# Minibinder variants against V-type H+-transporting ATPase subunit E

The target is V-type H+-transporting ATPase subunit E from Eubacteriales.

Target sequence: MVENTIQAIKETEAKADAVVREAESKYRDILDEAAKKAEALKSEQIQNMKQKAQSDMEKAKEKGTQDLDSAMSEIRREVAALKELAQQKHDAAVNLVVSELI

Starting binder: SLKHARAKQKGLRVVQDVVNEGERLIEKAKRKGPPPFFVETLENSVAEVVTEFFGNLEADFQVIKAIF

Here is the predicted structure of the unmutated complex.
Amino acid sequence: MVENTIQAIKETEAKADAVVREAESKYRDILDEAAKKAEALKSEQIQNMKQKAQSDMEKAKEKGTQDLDSAMSEIRREVAALKELAQQKHDAAVNLVVSELI
Amino acid sequence: SLKHARAKQKGLRVVQDVVNEGERLIEKAKRKGPPPFFVETLENSVAEVVTEFFGNLEADFQVIKAIF
């Protein structure tokens, strides 16, 4: 009778130890899976940030190209207007000099 | 002769507006705050226009002087 009670206690303790070990194993699996998911999310965020930075750089280059073209077009128009003024003043100067000598 | 010198001087006064307009374009560009390359490009273009203009004008004055 006593030996049967001791055996029942040992079996209960063995089952309790198995439950604890199983719970510890499941806990470690949960942490491992969470770490893998966290690393995947971190990697995705890094990739998204790289793509955004590249897109922003490309947009800045396009804006700079458009601004350059606009500035060069304005310079061409202003120089053309200066050339026209110069021709008008050239003709006026020649006529004035001739009229002063006649 | 003195007559030729006076006529040339009067003609040169008429062209001051070309120099003034060139200077105005450069100052306008500087106020906008563009990269120095754009201001330099405009300065070079204005200098080229003005240099060619005065060269052509001097050539015509020499022809007129030879006639009168």

All structures and binding changes described here are computed predictions, not measurements.

## S45W

With S45W, the modelled interaction stays about the same. The serine, in the binder's second helix, touches target V79, while tryptophan also reaches M72, I75 and R76. Elsewhere, binder K10 loses touch with target L96. Covering more of the target brings no net benefit here, and the starting design remains the incumbent, the best design so far.

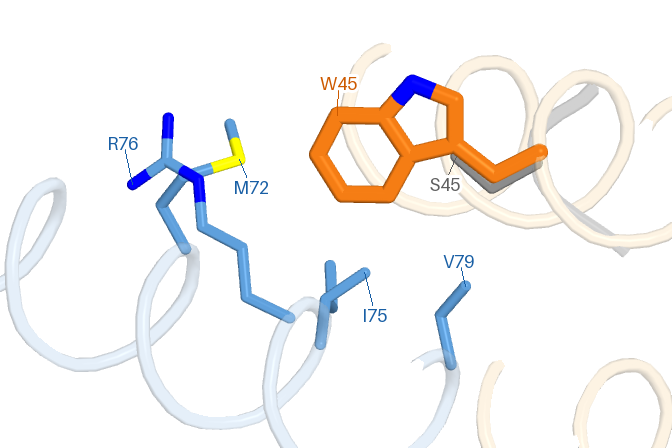
S45W beside target M72, I75, R76 and V79, with the old side chain in gray, the new one in orange and target residues in blue. Throughout, dashed lines are the polar contacts of just the one model drawn; a bond that most other predictions lack is treated as absent in the text.

## K10E and L42F

Together, K10E and L42F make the modelled interaction much weaker. In the incumbent, K10 in the first helix lies against target L96 and forms a salt bridge with E100, while L42 in the second helix meets target I75. The variant cannot be placed reliably, so its contacts are unknown. Repulsion from target E100 and crowding near I75 are both plausible causes. Neither mutation is kept.

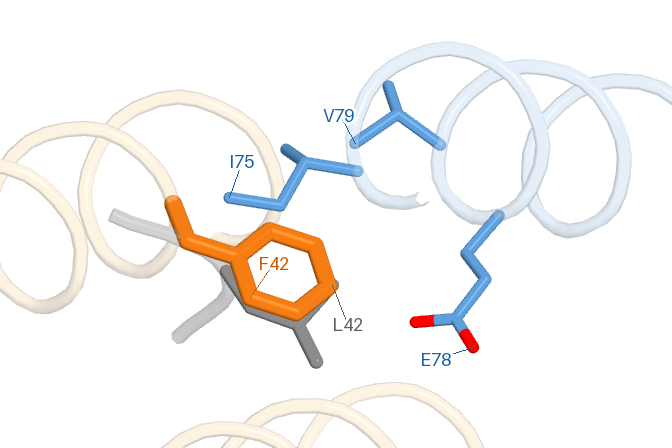
L42F near target I75, E78 and V79.

## P34F

P34F strengthens the modelled interaction. The proline sits in the loop between the binder's helices and makes no consistent contact, whereas phenylalanine rests against target A71 and I75. The aromatic ring probably helps by extending the hydrophobic interface into the loop. This variant becomes the incumbent.

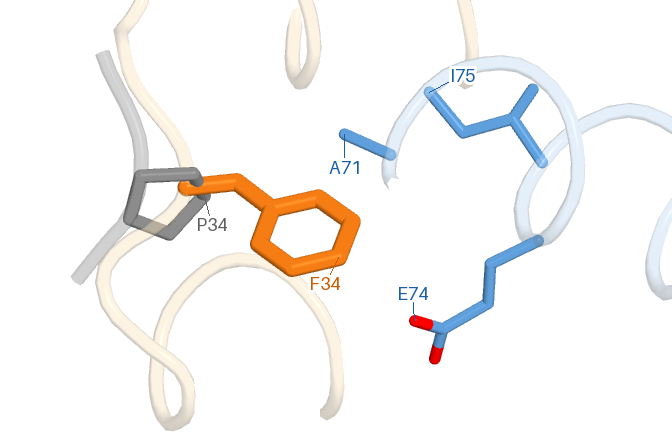
P34F with target A71, E74 and I75.

## A7Q and V14D

Combining A7Q and V14D in the first helix gives a far weaker modelled interaction. Binder position 7 trades target V97 for L96 and E100. Position 14 stays against target K89 and gains a salt bridge to it. Meanwhile, binder K10 loses its bridge to target E100 and binder H4 leaves target L101, although binder F61 picks up target V94. Either new polar group may be costly in these partly hydrophobic surroundings. The incumbent stands.

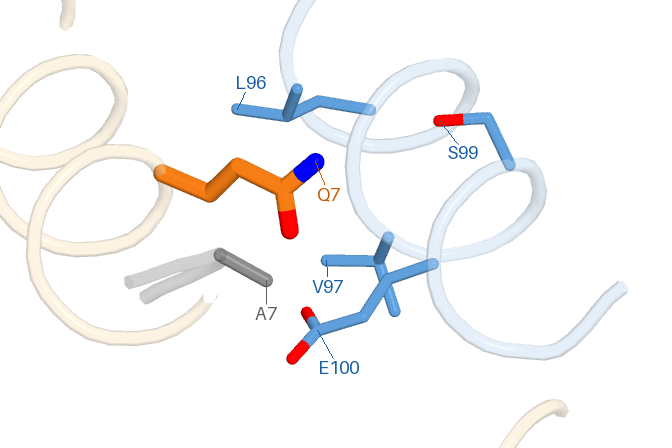
A7Q among target L96, V97, S99 and E100.

## L25F and F38K

With L25F and F38K, the modelled interaction weakens sharply. In the binder's first helix, F25 keeps the leucine's contact with target E78 and adds L82. In the second, F38 spans target L68, A71, M72 and I75, but lysine reaches only A71. Uncovering that hydrophobic patch is a likely cost, though the paired mutations leave the cause open. Both are dropped.

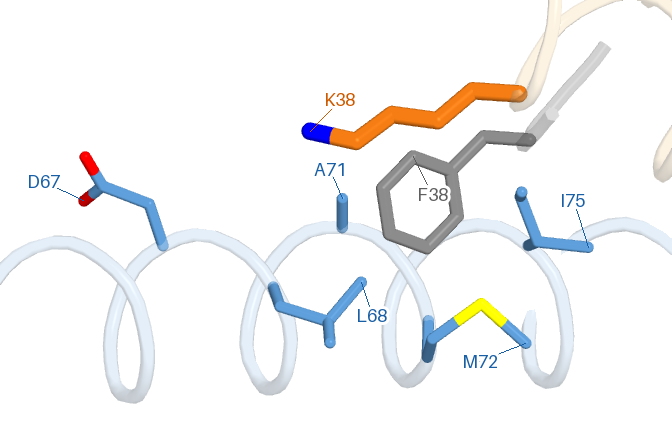
F38K alongside target L68, A71, M72 and I75.

## V46M

The modelled interaction gets weaker with V46M. This second-helix valine touches target L82, and the longer methionine adds E78 and V79. Its neighbours fare less well: binder F34 and L42 lose target I75, and binder S45 loses target V79, though binder T41 gains a contact with I75. The extra length seems to disturb the surrounding fit, and V46 stays.

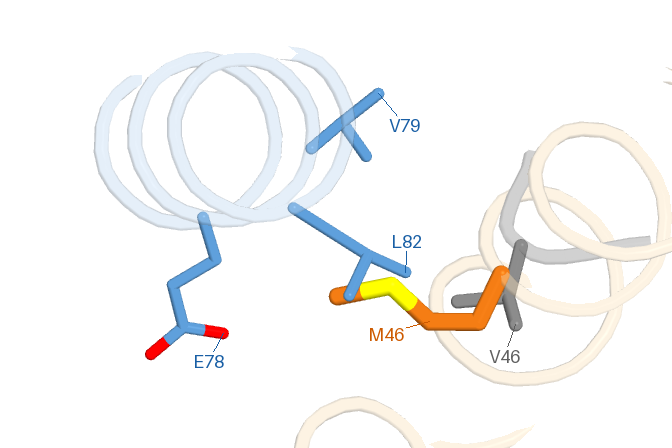
V46M facing target E78, V79 and L82.

## H4Q

H4Q leaves the modelled interaction essentially unchanged. Near the start of the binder's first helix, histidine and glutamine both lie against target L101, which suggests that this contact does not need a ring. The incumbent keeps H4.

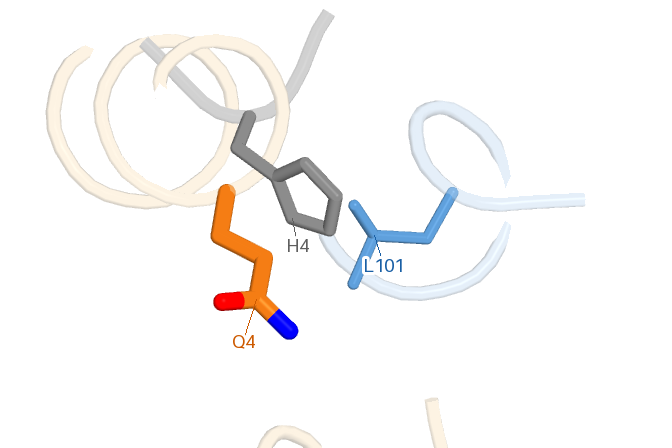
H4Q next to target L101.

## V14W

V14W makes the modelled interaction weaker. Valine touches target K89, and tryptophan extends that contact across A92, A93 and L96. These added contacts do not explain the decline, although a large, rigid ring may be awkward to accommodate here. The mutation is not carried forward.

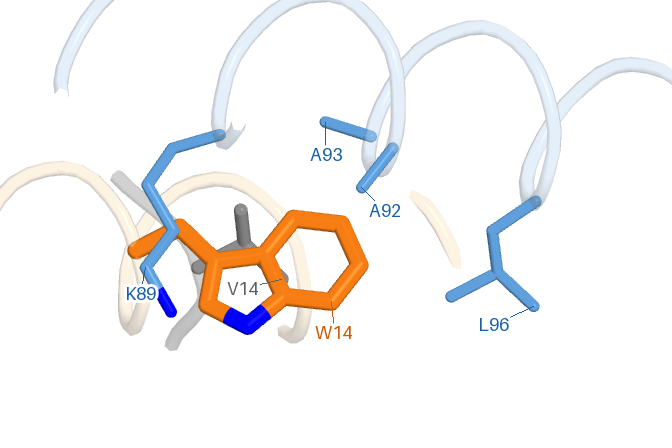
V14W with target K89, A92, A93 and L96.

## V14K and L57F

Pairing V14K with L57F gives a stronger modelled interaction. Binder K14 lies along target K89, A92 and A93, despite bringing its positive charge close to that of K89. In the second helix, position 57 moves from target H90 to A93 and V97, a nonpolar surface that should suit phenylalanine. Binder V18 also gains target L82. Either mutation could be responsible, and both enter the new incumbent.

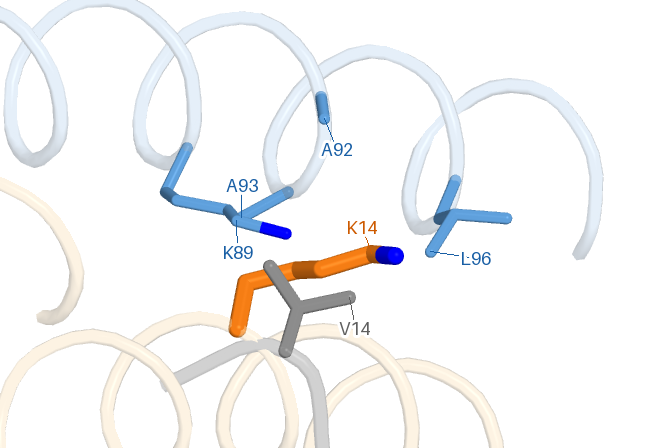
V14K beside target K89, A92, A93 and L96.

## D17K and V49S

The modelled interaction is much weaker with D17K and V49S. In the first helix, D17K replaces a salt bridge to target K89 with a close approach of like charges. In the second, V49 sits against target L82 and K83, whereas serine only grazes K83. Binder V18 and F34 also lose target L82 and E74, respectively. Repulsion and lost hydrophobic contact may both contribute, and the incumbent holds.

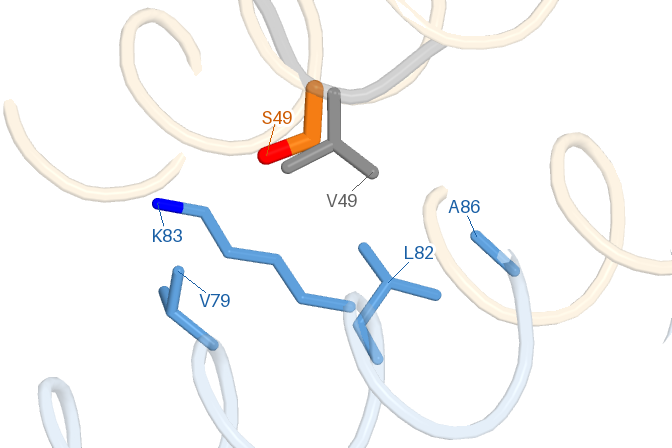
V49S near target V79, L82, K83 and A86.

## E21L and L42W

E21L and L42W together weaken the modelled interaction greatly. Binder E21, in the first helix, touches target L82 and L85, but leucine retains only L85. Binder W42 keeps target I75 and adds E78, while V18 and F34 again lose target L82 and E74. Both variants with an aromatic residue at position 42 do poorly, hinting at limited room, but each carries another mutation. This pair is discarded.

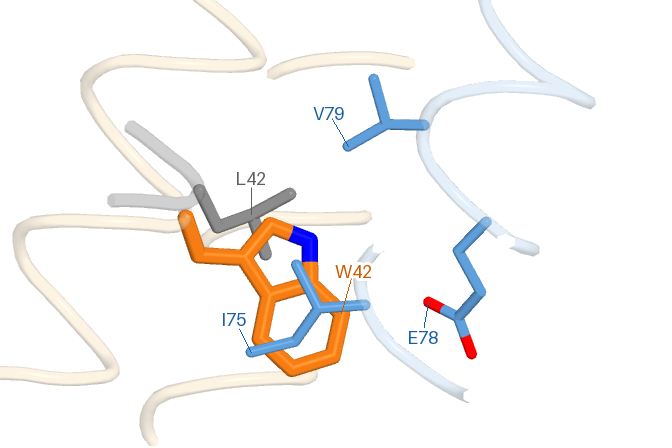
L42W with target I75, E78 and V79.

## F53L and Q62E

With F53L and Q62E in the second helix, the modelled interaction holds about steady. Leucine preserves the phenylalanine's contacts with target A86 and H90 but gives up K89, while binder V18 gains target L85. Position 62 has no consistent contact before or after. A smaller hydrophobic residue appears adequate at 53, but the incumbent is unchanged.

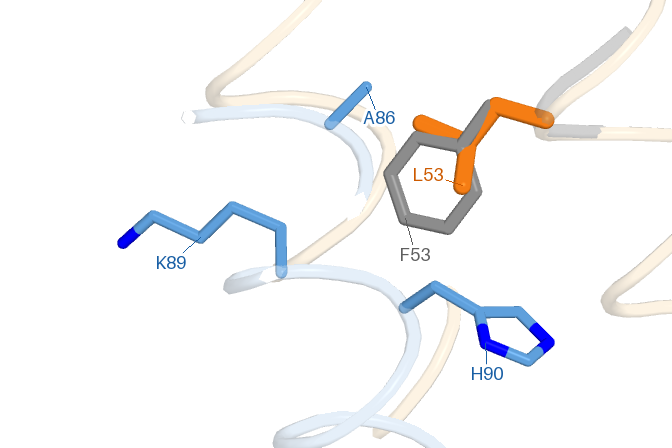
F53L facing target A86, K89 and H90.

## V18Y

V18Y produces a far weaker modelled interaction. This first-helix valine sits among target L82, A86 and K89, and tyrosine keeps L82 and A86 while losing K89. So small a contact change hardly explains so large a drop. The site may be too tight for a bulky ring with a polar tip, and V18 stays.

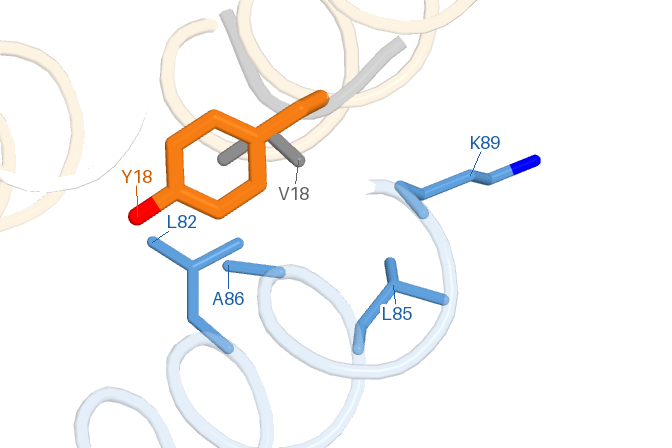
V18Y among target L82, L85, A86 and K89.

## D17W and L25R

Introducing D17W and L25R weakens the modelled interaction. Binder W17 lies against target L85 and K89 but cannot form the aspartate's salt bridge. Binder R25 makes a new bridge to target E78, which leucine merely touches. Binder V18 also loses target L82, and binder F34 loses target A71. The new charge pair apparently does not cover these losses, and neither mutation is kept.

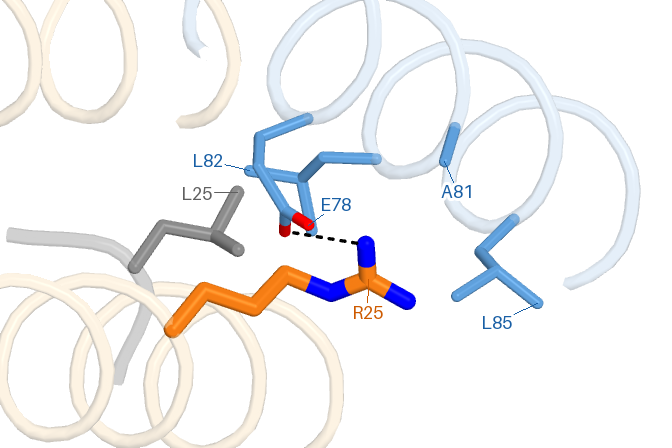
L25R near target E78, A81, L82 and L85.

## F38V and F53W

The modelled interaction gets stronger with F38V and F53W. Binder V38 gives up target L68 but, unlike the earlier lysine, still covers M72 and I75 as well as A71. Binder W53 retains target A86, K89 and H90, adds A93 and forms a hydrogen bond to the A86 backbone, which a phenylalanine ring cannot do. Binder T41 gains target I75, and the charge of binder K14 no longer sits close to target K89. The benefit cannot be assigned to either mutation alone, and both join the incumbent.

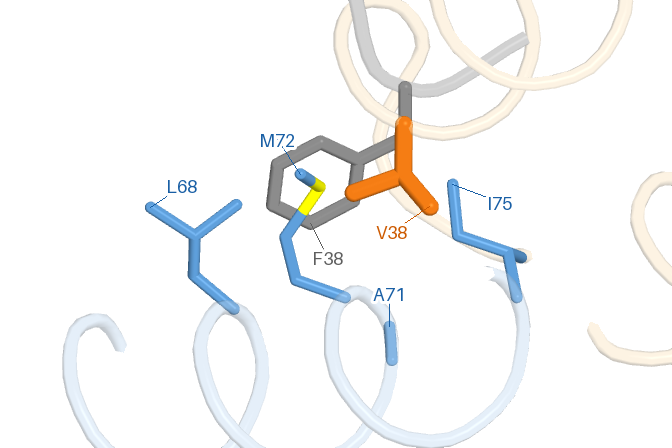
F38V beside target L68, A71, M72 and I75.

## K3T

K3T makes little difference to the modelled interaction. Lysine, near the binder's N-terminus, rests against target L101, which the shorter threonine only brushes. This peripheral contact seems to contribute little, and the incumbent retains K3.

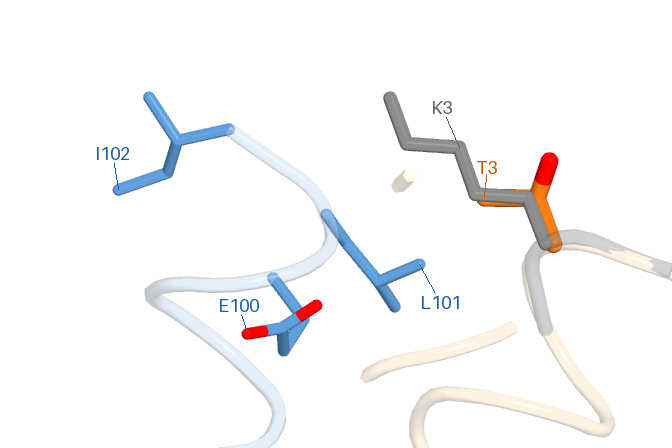
K3T with target E100, L101 and I102.

## K14V and W53L

After K14V and W53L, the modelled interaction is about as strong as before. Valine now reaches the same target residues as lysine: K89, A92 and A93. Binder L53 keeps target A86 and H90 but loses K89, A93 and the hydrogen bond. Unless the mutations offset each other, neither K14 nor W53 appears essential. Both nevertheless remain in the incumbent.

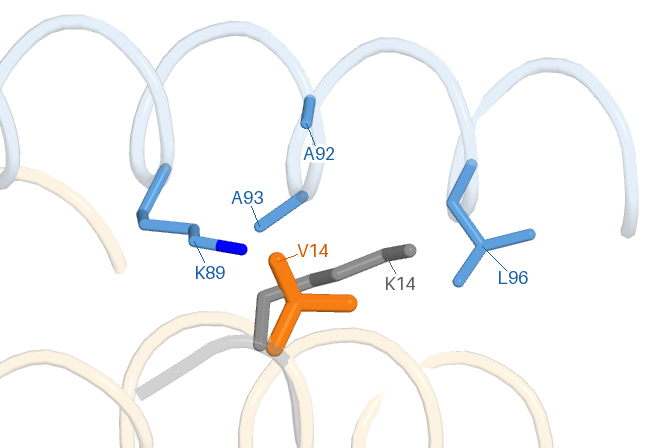
K14V alongside target K89, A92, A93 and L96.

## P35A and F57I

P35A with F57I leaves the modelled interaction weaker. In the binder's loop, alanine loses the proline's faint contact with target A71. Binder I57 touches target H90 instead of A93 and V97, much as the original leucine does. Binder W53 also loses target A93, although binder F61 gains it and binder A7 gains target E100. This fits a useful role for the ring at 57, but a more flexible loop could also matter. Neither mutation is adopted.

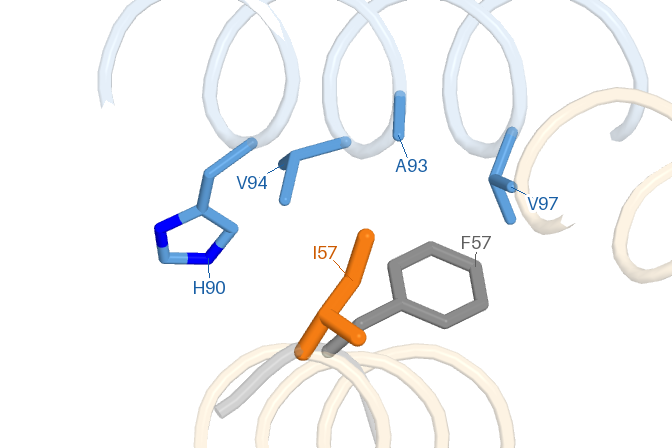
F57I near target H90, A93, V94 and V97.

## The final design

The best design carries V14K, P34F, F38V, F53W and L57F. Its interface is confidently predicted, and its modelled interaction is much stronger than that of the starting binder.

Final binder: SLKHARAKQKGLRKVQDVVNEGERLIEKAKRKGFPPFVVETLENSVAEVVTEWFGNFEADFQVIKAIF

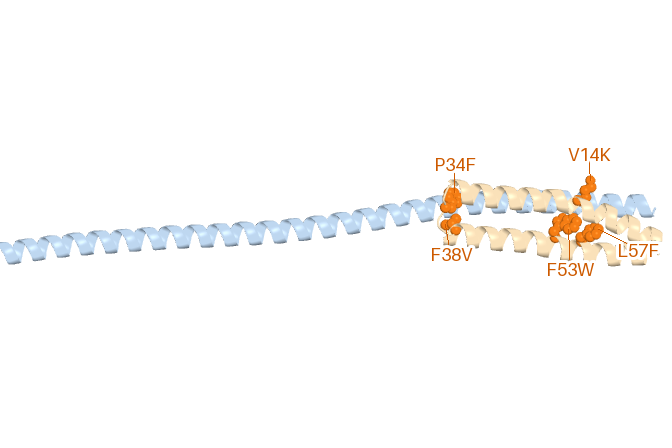
The final complex, with the target in pale blue, the binder in pale orange and side chains that differ from the start as orange spheres.

## What this target wants from a binder

The predictions favor hydrophobic coverage along the target's helical surface from A71 to L101. At one end, target A71, M72 and I75 suit phenylalanine at binder position 34, the only gain traced to a single mutation, along with phenylalanine or valine at 38 and leucine at 42. In the middle, compact valines at binder 18, 46 and 49 surround target L82, while leucine, phenylalanine or tryptophan can serve at binder 53, against target A86 and H90. Farther along, target A93 and V97 appear to prefer phenylalanine at binder 57, though that evidence comes from paired mutations. Binder A7, F61, I64 and F68 complete the nonpolar face.

The favored designs also keep complementary charges: binder K10 with target E100, binder D17 with target K89, and binder K28 and K32 with the acidic patch at target E74 and E78. Binder positions 3 and 4 tolerate the changes tried, and 14 accepts valine or lysine.

The predictions argue most directly against extra bulk in the form of tryptophan at binder 14, tyrosine at 18 or methionine at 46. With less certainty, they discourage aromatics at 42, polar replacements at 7, 38 and 49, and charge reversals at 10 and 17. Overall, they favor side chains that fit without displacing their neighbours over those that simply touch more of the target.